# An antibody Fv against a pyridoxamine 5'-phosphate oxidase domain

The starting design was an antibody Fv, modelled across helices and loops of a pyridoxamine 5'-phosphate oxidase N-terminal domain-containing protein. All structures and binding effects described here were computed, not measured.

Target sequence: MSNPPLPEEAVAMLKKPNPAVIATLRSDGQPVSTATWYLWDDGRILINMDKGRKRLDHIRADPRVTLTVLDEDNWYTHVSIIGHVAELRDDTDLSGIDRLAQQYLGKEYPQRDRGRVSAWIEIDRWHGWGAHKDNSQPG

Starting design: VH: EVTLKESGPALVKPTQTLTLTCTFSGFSLTTFGVAVGWIRQPPGKALEWLANIFFDDDKIYNPSLKNRLTISKDTSKNQVVLTMTNMDPVDTATYYCARLKGSRMIVWGQGTMVTVSS VL: DIQMTQSPSSLSASVGDRVTITCLASEDIYNFLAWYQQKPGKAPKLLIYAADILQSGVPSRFSGSGSGTDYTLTISSLQPEDFATYYCQQDLRYPFTFGGGTKVEIK

Modelled complex:
């Protein structure tokens, strides 16, 4: 695991609409993971979720998260991020989710009638594999 | 290999309706996140985006031309059709179709020149 | 609508020169910015997306930079095959809009 900043080529990869998996902690310490959209946002990672998601409750109680990002063109190239949610903001006008949807779908997010929350992840440590190998682990 | 090819009339009279067909290969318009768009370019001028049709049959039109444009698809034939009503000499342009991945216009057809005159 | 202002409208340069083309958006576009190359009689070709990500197969002499409203395409060492018109395009919000183009002529 390496300290920030990430190398230029790792940042370039993270700016793509890659498949990603986020993990959070339940109050009992159980890790939970799921697929997610994300966006590179000036050195932080933007995610967005429905207000009713249990993941949001977990983040409020324990802001530690991990994000694993797989290159959209070569999933054997990936970056793992250890971080924490430093900011939560209501996405009242849906502009936050629309930024992610524009990158992944090419249009605004279809569901307009549900409350959403944006979260910004600060990167504490990172690890690369394949083209971004720094301290990579064996498969 | 991904290819797109535009077809339709080279000459259209004012007030007539233009129908253009984009025939593509190497991808399916049913794949998540895929779209086909139409862009035109008047001779010697900049590009103008016209419309997109998405994998889920959602459609978005340039608001300046919204009442004149209709876009549709036939995914079994790998075709997208653009119809533009009430053609005028200012609509003379090369018309391109393009494959989008997300919002990126990653592959363009060769274009077809449409002249609108009497 | 987001207006895209591109400059210069044309330029002449020698083989080997460093060429810079600028694109100004009327509002913040959060790096939702593409650059296209168009040669006479041909369709546009995507060079750069997300402001600074090189499309596959594009030579490394092309690069993009910028943020907010100000974006730049740079050709580090101009080659004879780079004679073309270059367009920027924002893809943050519909309608997608293009810059007016920059014609690059090789001396």
């Amino acid at each position: 695991m390496s300290n920030p900043p990430l190398p230029e080529e790792a940042v370039a990869m993270l700016k793509k609409p890659n498949p990603a998996v986020i993990a959070t902690l339940r109050s009992d310490g159980q890790p939970v993971s799921t697929a997610t959209w994300y966006l590179w946002d000036d050195g932080r990672i933007l995610i967005n979720m429905d207000k009713g998601r249990k993941r949001l409750d977990h983040i409020r109680a324990d802001p530690r998260v991990t994000l694993t990002v797989l290159d959209e063109d070569n999933w054997y190239t990936h970056v793992s991020i250890i971080g924490h949610v430093a900011e939560l903001r209501d996405d009242t006008d849906l502009s936050g989710i629309d930024r992610l949807a524009q990158q992944y779908l090419g249009k605004e997010y279809p569901q307009r009638d549900r409350g959403r929350v944006s979260a910004w992840i600060e990167i504490d440590r990172w690890h690369g594999w394949g083209a971004h190998k720094d301290n990579s682990q064996p498969g | 290999e991904v290819t797109l090819k535009e077809s339709g009339p080279a000459l259209v009279k004012p007030t007539q309706t233009l129908t253009l067909t984009c025939t593509f290969s190497g991808f399916s318009l049913t794949t998540f996140g895929v779209a086909v768009g139409w862009i035109r370019q008047p001779p010697g001028k900049a590009l103008e985006w016209l419309a997109n049709i998405f994998f889920d049959d959602d459609k978005i039109y340039n608001p300046s031309l919204k009442n004149r444009l209709t876009i549709s698809k036939d995914t079994s034939k790998n075709q997208v059709v653009l119809t533009m009503t009430n053609m005028d000499p200012v609509d003379t342009a090369t018309y391109y179709c393009a494959r989008l991945k997300g919002s990126r216009m990653i592959v363009w057809g060769q274009g077809t020149m449409v002249t609108v005159s009497s | 609508d987001i207006q895209m202002t591109q400059s210069p409208s044309s330029l002449s340069a020698s083989v080997g020169d460093r060429v810079t083309i600028t694109c100004l958006a009327s509002e913040d576009i959060y790096n939702f910015l593409a650059w296209y190359q168009q040669k006479p009689g041909k369709a546009p070709k995507l060079l750069i997306y997300a402001a600074d990500i090189l499309q596959s197969g594009v030579p490394s002499r092309f690069s993009g930079s910028g943020s907010g409203t100000d974006y730049t395409l740079t050709i580090s060492s101009l080659q004879p095959e780079d004679f073309a018109t270059y367009y920027c395009q924002q893809d943050l919000r519909y309608p997608f809009t293009f810059g007016g183009g920059t014609k690059v002529e090789i001396k």

Binder residues are marked HC for the heavy chain or LC for the light chain, and unmarked residues belong to the target. Numbering runs sequentially along each chain and follows no antibody scheme.

The heavy chain lay along the target segment from L105 to K107. HC F32 rested on L105 and HC F54 on G106 and K107, while HC D56 and HC D58 formed salt bridges with K107. From CDR-H3, HC K101 and HC R104 paired with E72 in another target loop.

The light chain mainly covered helices. LC Y30 lay against R99 and LC F32 against Q102 and Q103, and the backbone of LC D91 hydrogen-bonded to Q102. LC D52 paired with K15, LC I53 touched A12 and K15, and LC Y94 reached K107 and the backbone of G106. Each mutant was made from the best design so far, called the current lead, and compared with it.

## CDR-H3 and the light-chain loops beside R99 and Q102

Set against the starting design, HC G102L + LC L92H was predicted to bind worse. HC G102, in CDR-H3, had grazed the target from Q103 to G106, and LC L92, in CDR-L3, had brushed Q102. The mutant could not be placed reliably on the target. Leucine may have crowded a close approach that glycine allowed, but the two mutations were not separated.

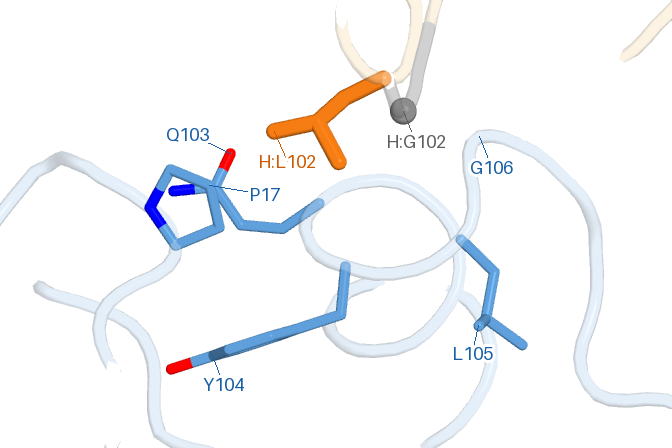
HC G102L near target P17, Q103, Y104, L105 and G106, with the old side chain in gray, the new one in orange and target residues in blue. Throughout, dashed lines are the polar contacts of just the one model drawn; the text counts only contacts that most of the models share.

The verdict on LC Y30G was improved predicted binding, and it became the current lead. The CDR-L1 tyrosine had leaned on R99, whereas glycine made no lasting contact. New packing appeared in the other chain, with HC F32 on W37, HC F55 on L105 and HC D58 on K107. The benefit may have come from this resettling, since the local loss did not explain it.

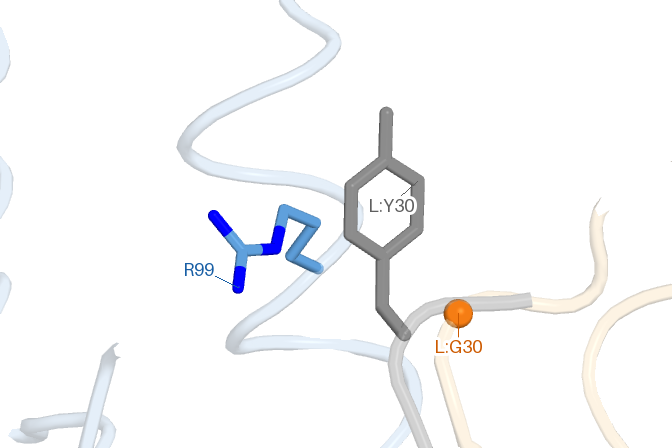
LC Y30G beside target R99.

In simulations of the complex, HC K101D + LC L92N was predicted to bind far less favorably than the current lead. HC K101 had formed salt bridges with both E72 and D73, and the backbone of LC L92 had hydrogen-bonded to Q102. No dependable bound arrangement emerged for the mutant. Repulsion between the new aspartate and the two target carboxylates was a likely cause, although the light-chain mutation may have contributed.

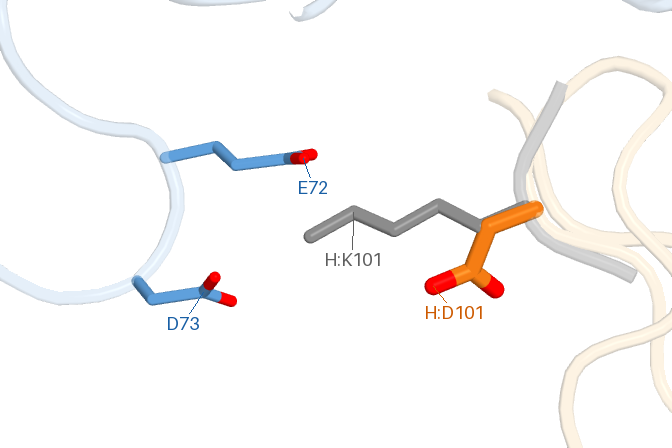
HC K101D with target E72 and D73.

For HC R104T, predicted binding was essentially flat, and the current lead was kept. Arginine had touched P17 and paired with E72, but the short, neutral threonine held neither. The contact of HC F32 with W37 and the hydrogen bond from LC L92 to Q102 also disappeared. This salt bridge therefore seemed dispensable, perhaps because HC K101 already supplied a positive charge to the acidic loop.

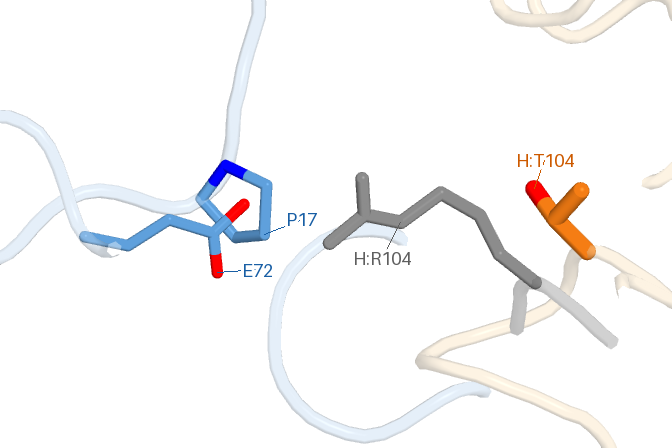
HC R104T with target P17 and E72.

## The helix at K15 and the aromatic contacts

Compared with the current lead, LC I53V was predicted to bind better and was carried forward. Valine in CDR-L2 kept the contacts that isoleucine had made with A12 and K15, and HC S103 gained packing against Q102. Both side chains are branched and hydrophobic, but valine is one carbon smaller, which may have let the Fv sit more comfortably against the helix.

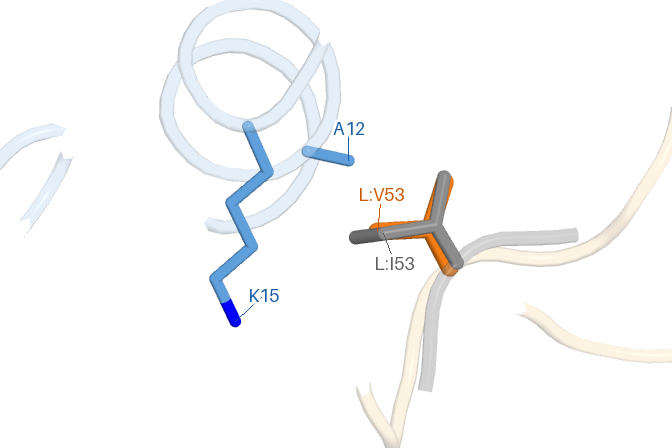
LC I53V against target A12 and K15.

The computed verdict on LC Y94I was reduced binding. The CDR-L3 tyrosine had hydrogen-bonded to the backbone of G106, while isoleucine, shorter and without a hydroxyl, found no stable partner. HC F55 also lost L105. New contacts of LC F32 with R99 and LC F96 with Q102 apparently did not make up the difference.

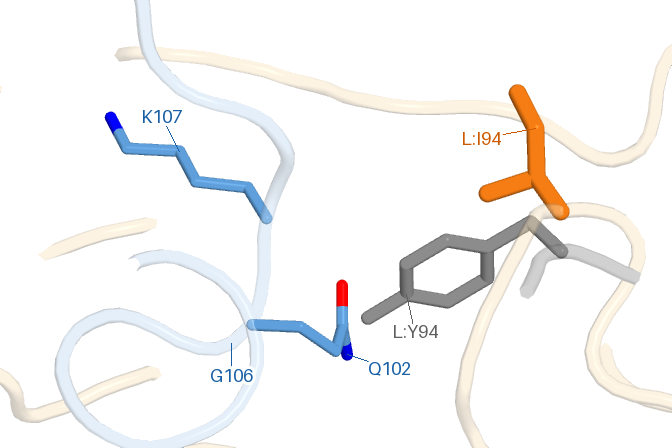
LC Y94I near target Q102, G106 and K107.

When modelled with the target, HC F54I + LC F32H + LC Y49G + LC D91S was predicted to bind less favorably than the current lead. HC I54 only skimmed L105 and G106, where phenylalanine had packed against G106 and K107. The framework contact of LC Y49 with K16 vanished, as did the backbone hydrogen bond from LC D91 to Q102. LC H32 kept Q102 and Q103 and added packing against R99 and a hydrogen bond to its backbone.

The Fv also shifted, so that HC S103 gained hydrogen bonds to Q102 and LC L92 met R99. At the same time, HC K101 lost its salt bridge to D73, HC R104 lost its bridge to E72, and LC V53 left A12. The losses seemed to outweigh the gains, though no single mutation could be blamed.

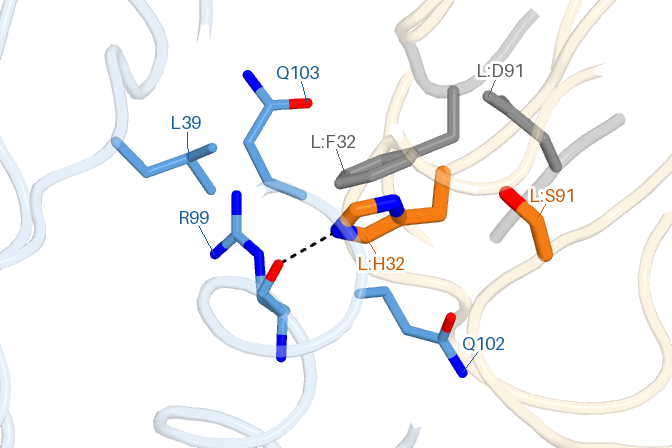
LC F32H + LC D91S among target L39, R99, Q102 and Q103.

The call for HC F55W + HC I106T was a rise in predicted binding, making this mutant the current lead. In CDR-H2, phenylalanine had touched L105 alone, whereas tryptophan spanned L105 and K107. Neither residue at HC position 106 made steady target contact. A broad indole ring can cover both a leucine and the aliphatic stem of a lysine, so tryptophan offered a plausible explanation, but an indirect effect of the CDR-H3 threonine could not be excluded.

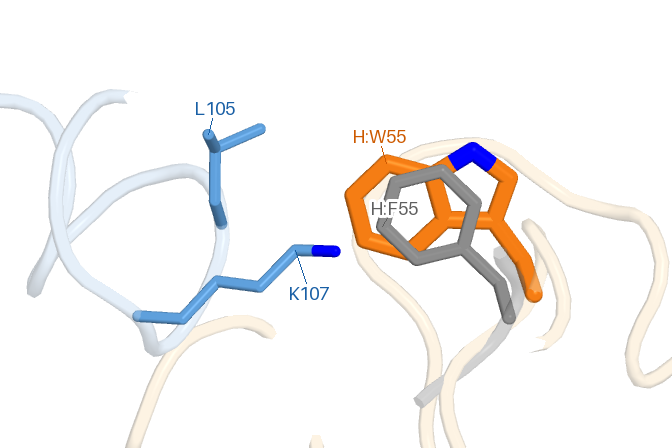
HC F55W with target L105 and K107.

Relative to the current lead, HC F54I + HC G102E + LC R93Y + LC Y94W was predicted to bind far worse. It replaced the ring lying on G106 and K107, the glycine skirting Q102 to G106, an arginine brushing Q102, and the tyrosine bonded to G106. The mutant had no trustworthy placement from which to read new contacts. Weakening two contacts to G106 while adding bulk and charge nearby may have been too much for this region.

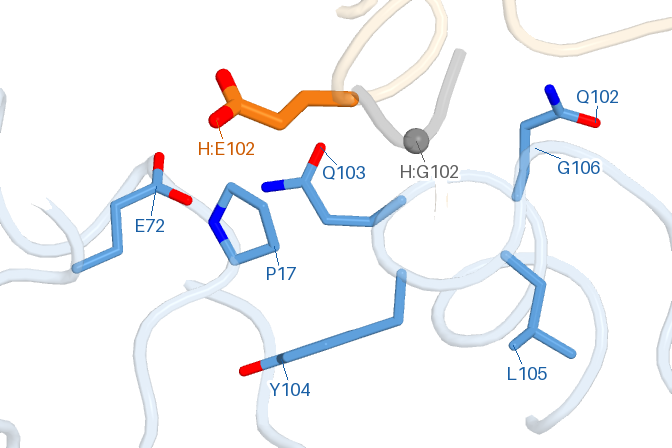
HC G102E with target P17, E72 and the stretch from Q102 to G106.

## CDR-L1 and CDR-H1

The verdict on LC G30Y was roughly unchanged predicted binding, so glycine stayed. The restored tyrosine lay against R99 again, where glycine had no steady contact. Since removing the same ring had helped earlier, its effect appeared to depend on the rest of the design.

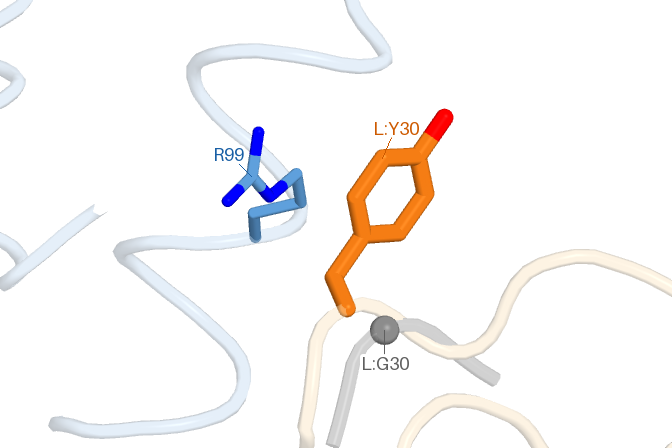
LC G30Y beside target R99.

In the simulated complex, HC A35S was predicted to bind about as favorably as the current lead and was not adopted. Neither alanine nor serine at this CDR-H1 position engaged the target consistently, in keeping with the neutral result of adding one hydroxyl.

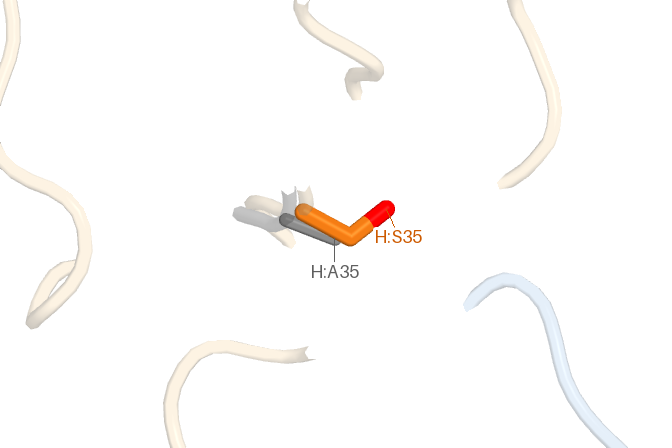
HC A35S, with no target residue close enough to be drawn.

## The loops around L105 to K107 and their neighbors

For HC F54Y, predicted binding was sharply down. Phenylalanine had packed against G106 and K107. Tyrosine kept K107 but traded the packing on G106 for a hydrogen bond to its backbone. The contacts alone did not explain so large a loss. The hydroxyl may have been costly to strip of water, or may have displaced the ring from a close fit.

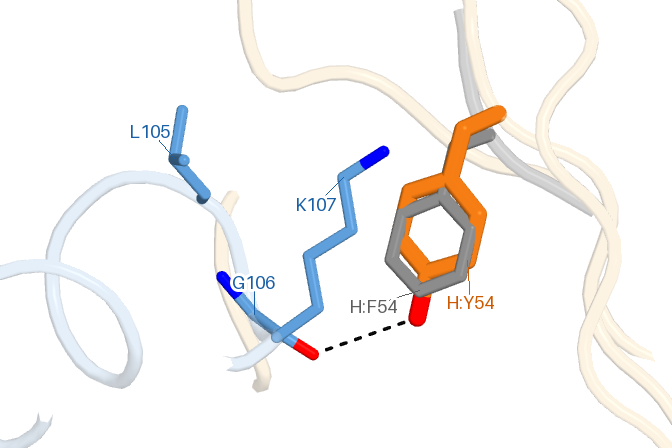
HC F54Y with target L105, G106 and K107.

Against the current lead, HC F32P + HC G102F was computed to bind worse. Proline gave up the CDR-H1 contacts with W37 and L105, while the new CDR-H3 phenylalanine packed against P17, Y104 and L105. Elsewhere, HC S103 lost its packing with Q102, HC R104 with P17 and LC F32 with Q103. The added ring may have pushed its neighbors away, although the proline could also have accounted for the result.

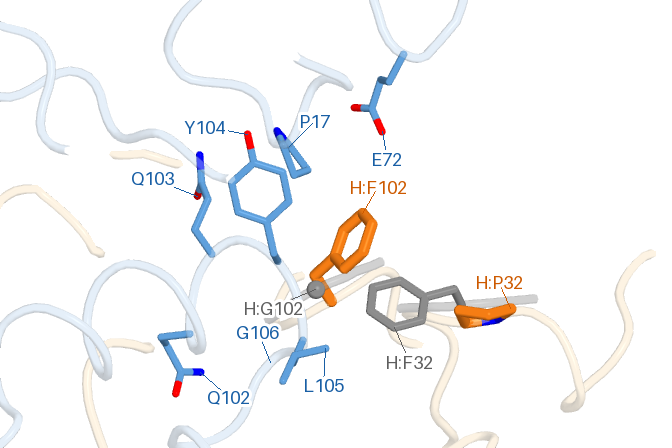
HC F32P + HC G102F with target P17, E72 and the stretch from Q102 to G106.

The verdict on HC D56Y + HC R104Q + LC L92N + LC R93S was greatly reduced predicted binding. HC D56 had paired with K107, HC R104 had met P17 and E72, and both light-chain residues had lightly touched Q102. No convincing complex was obtained. Because replacing HC R104 had been tolerated earlier, suspicion fell on the loss of the aspartate, but that mutation was not tested alone.

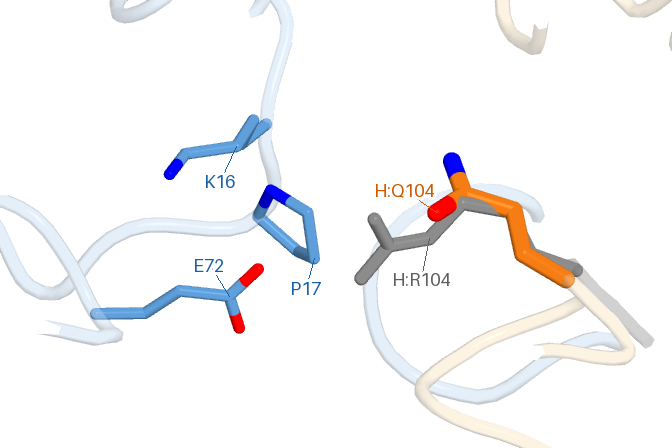
HC R104Q near target K16, P17 and E72.

In simulations, HC A35S + HC M105I + LC G30Y + LC N31D was predicted to bind more favorably than the current lead and replaced it. Neither heavy-chain position had a steady target contact before or after. LC Y30 regained R99, LC D31 came within grazing distance of K15, and HC R104 lost P17. HC A35S and LC G30Y had each been neutral alone, which pointed to the other two mutations or to the combination. Attraction between the aspartate and K15, or an effect of isoleucine on the shape of CDR-H3, may have helped.

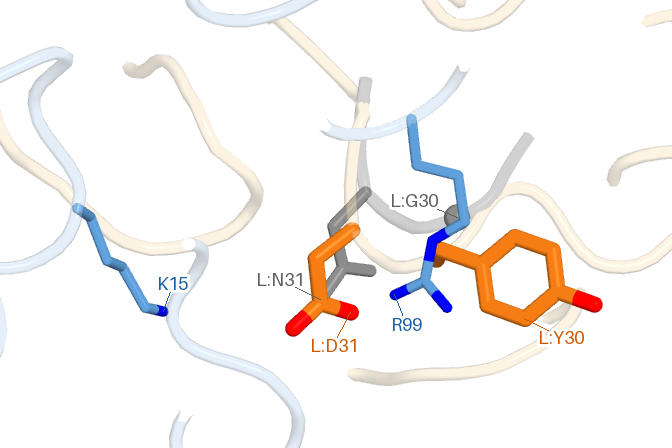
LC G30Y + LC N31D with target K15 and R99.

The call for HC I60F was a drop in predicted binding, and isoleucine was retained. This CDR-H2 residue had only brushed K107, whereas phenylalanine packed against it. The added contact did not explain the decline, though a large ring might have disturbed the lysine's fit among its other partners.

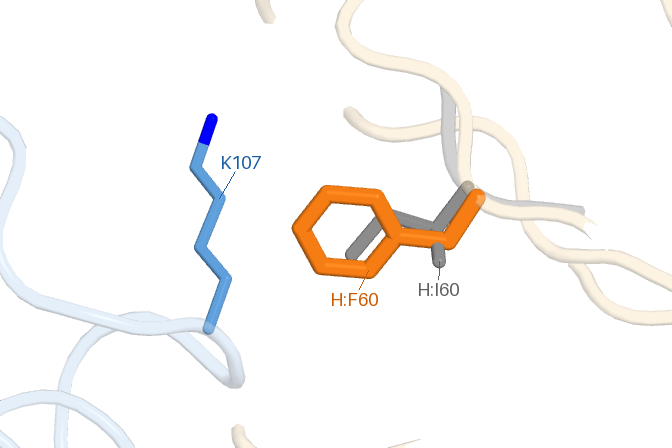
HC I60F beside target K107.

## The whole interface

The best design overall was the lead produced by HC A35S + HC M105I + LC G30Y + LC N31D. It was predicted to bind far better than the starting design, and its interface was modelled with confidence. With LC Y30 restored, it differed from the start by HC A35S + HC F55W + HC M105I + HC I106T + LC N31D + LC I53V.

Final design: VH: EVTLKESGPALVKPTQTLTLTCTFSGFSLTTFGVSVGWIRQPPGKALEWLANIFWDDDKIYNPSLKNRLTISKDTSKNQVVLTMTNMDPVDTATYYCARLKGSRITVWGQGTMVTVSS VL: DIQMTQSPSSLSASVGDRVTITCLASEDIYDFLAWYQQKPGKAPKLLIYAADVLQSGVPSRFSGSGSGTDYTLTISSLQPEDFATYYCQQDLRYPFTFGGGTKVEIK

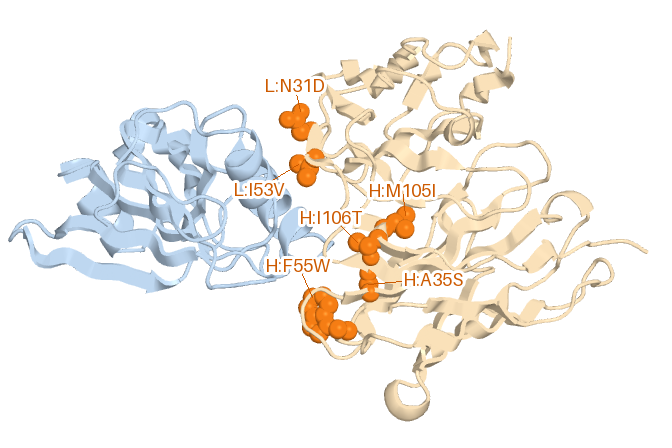
The whole final complex, with the target in pale blue, the binder in pale orange and the side chains that differ from the start as orange spheres.

Around target L105 to K107, the predictions favored aromatic rings backed by acids. HC F32, HC F54 and HC W55 supplied the packing, HC D56 and HC D58 paired with K107, and LC Y94 hydrogen-bonded to the G106 backbone. The clearest single-mutation evidence there supported phenylalanine over tyrosine at HC 54, tyrosine over isoleucine at LC 94, and isoleucine over phenylalanine at HC 60.

Elsewhere, the favored design offered a positive charge at HC 101 to the acidic E72 and D73 loop. It held Q102 through the ring of LC F32 and the backbones of HC S103 and LC D91. At the A12 and K15 helix it combined an acid at LC 52 with a compact hydrophobic residue at LC 53, where valine outranked isoleucine. The side chains of HC R104 and LC Y30 appeared optional.

The predictions argued against an acid at HC 101, bulk at HC 102 and loss of the charge at HC 56, although each was seen only alongside other mutations. They also gave little reason to add contacts for their own sake, since a new hydrogen bond at HC 54 and fuller packing at HC 60 both came with weaker predicted binding.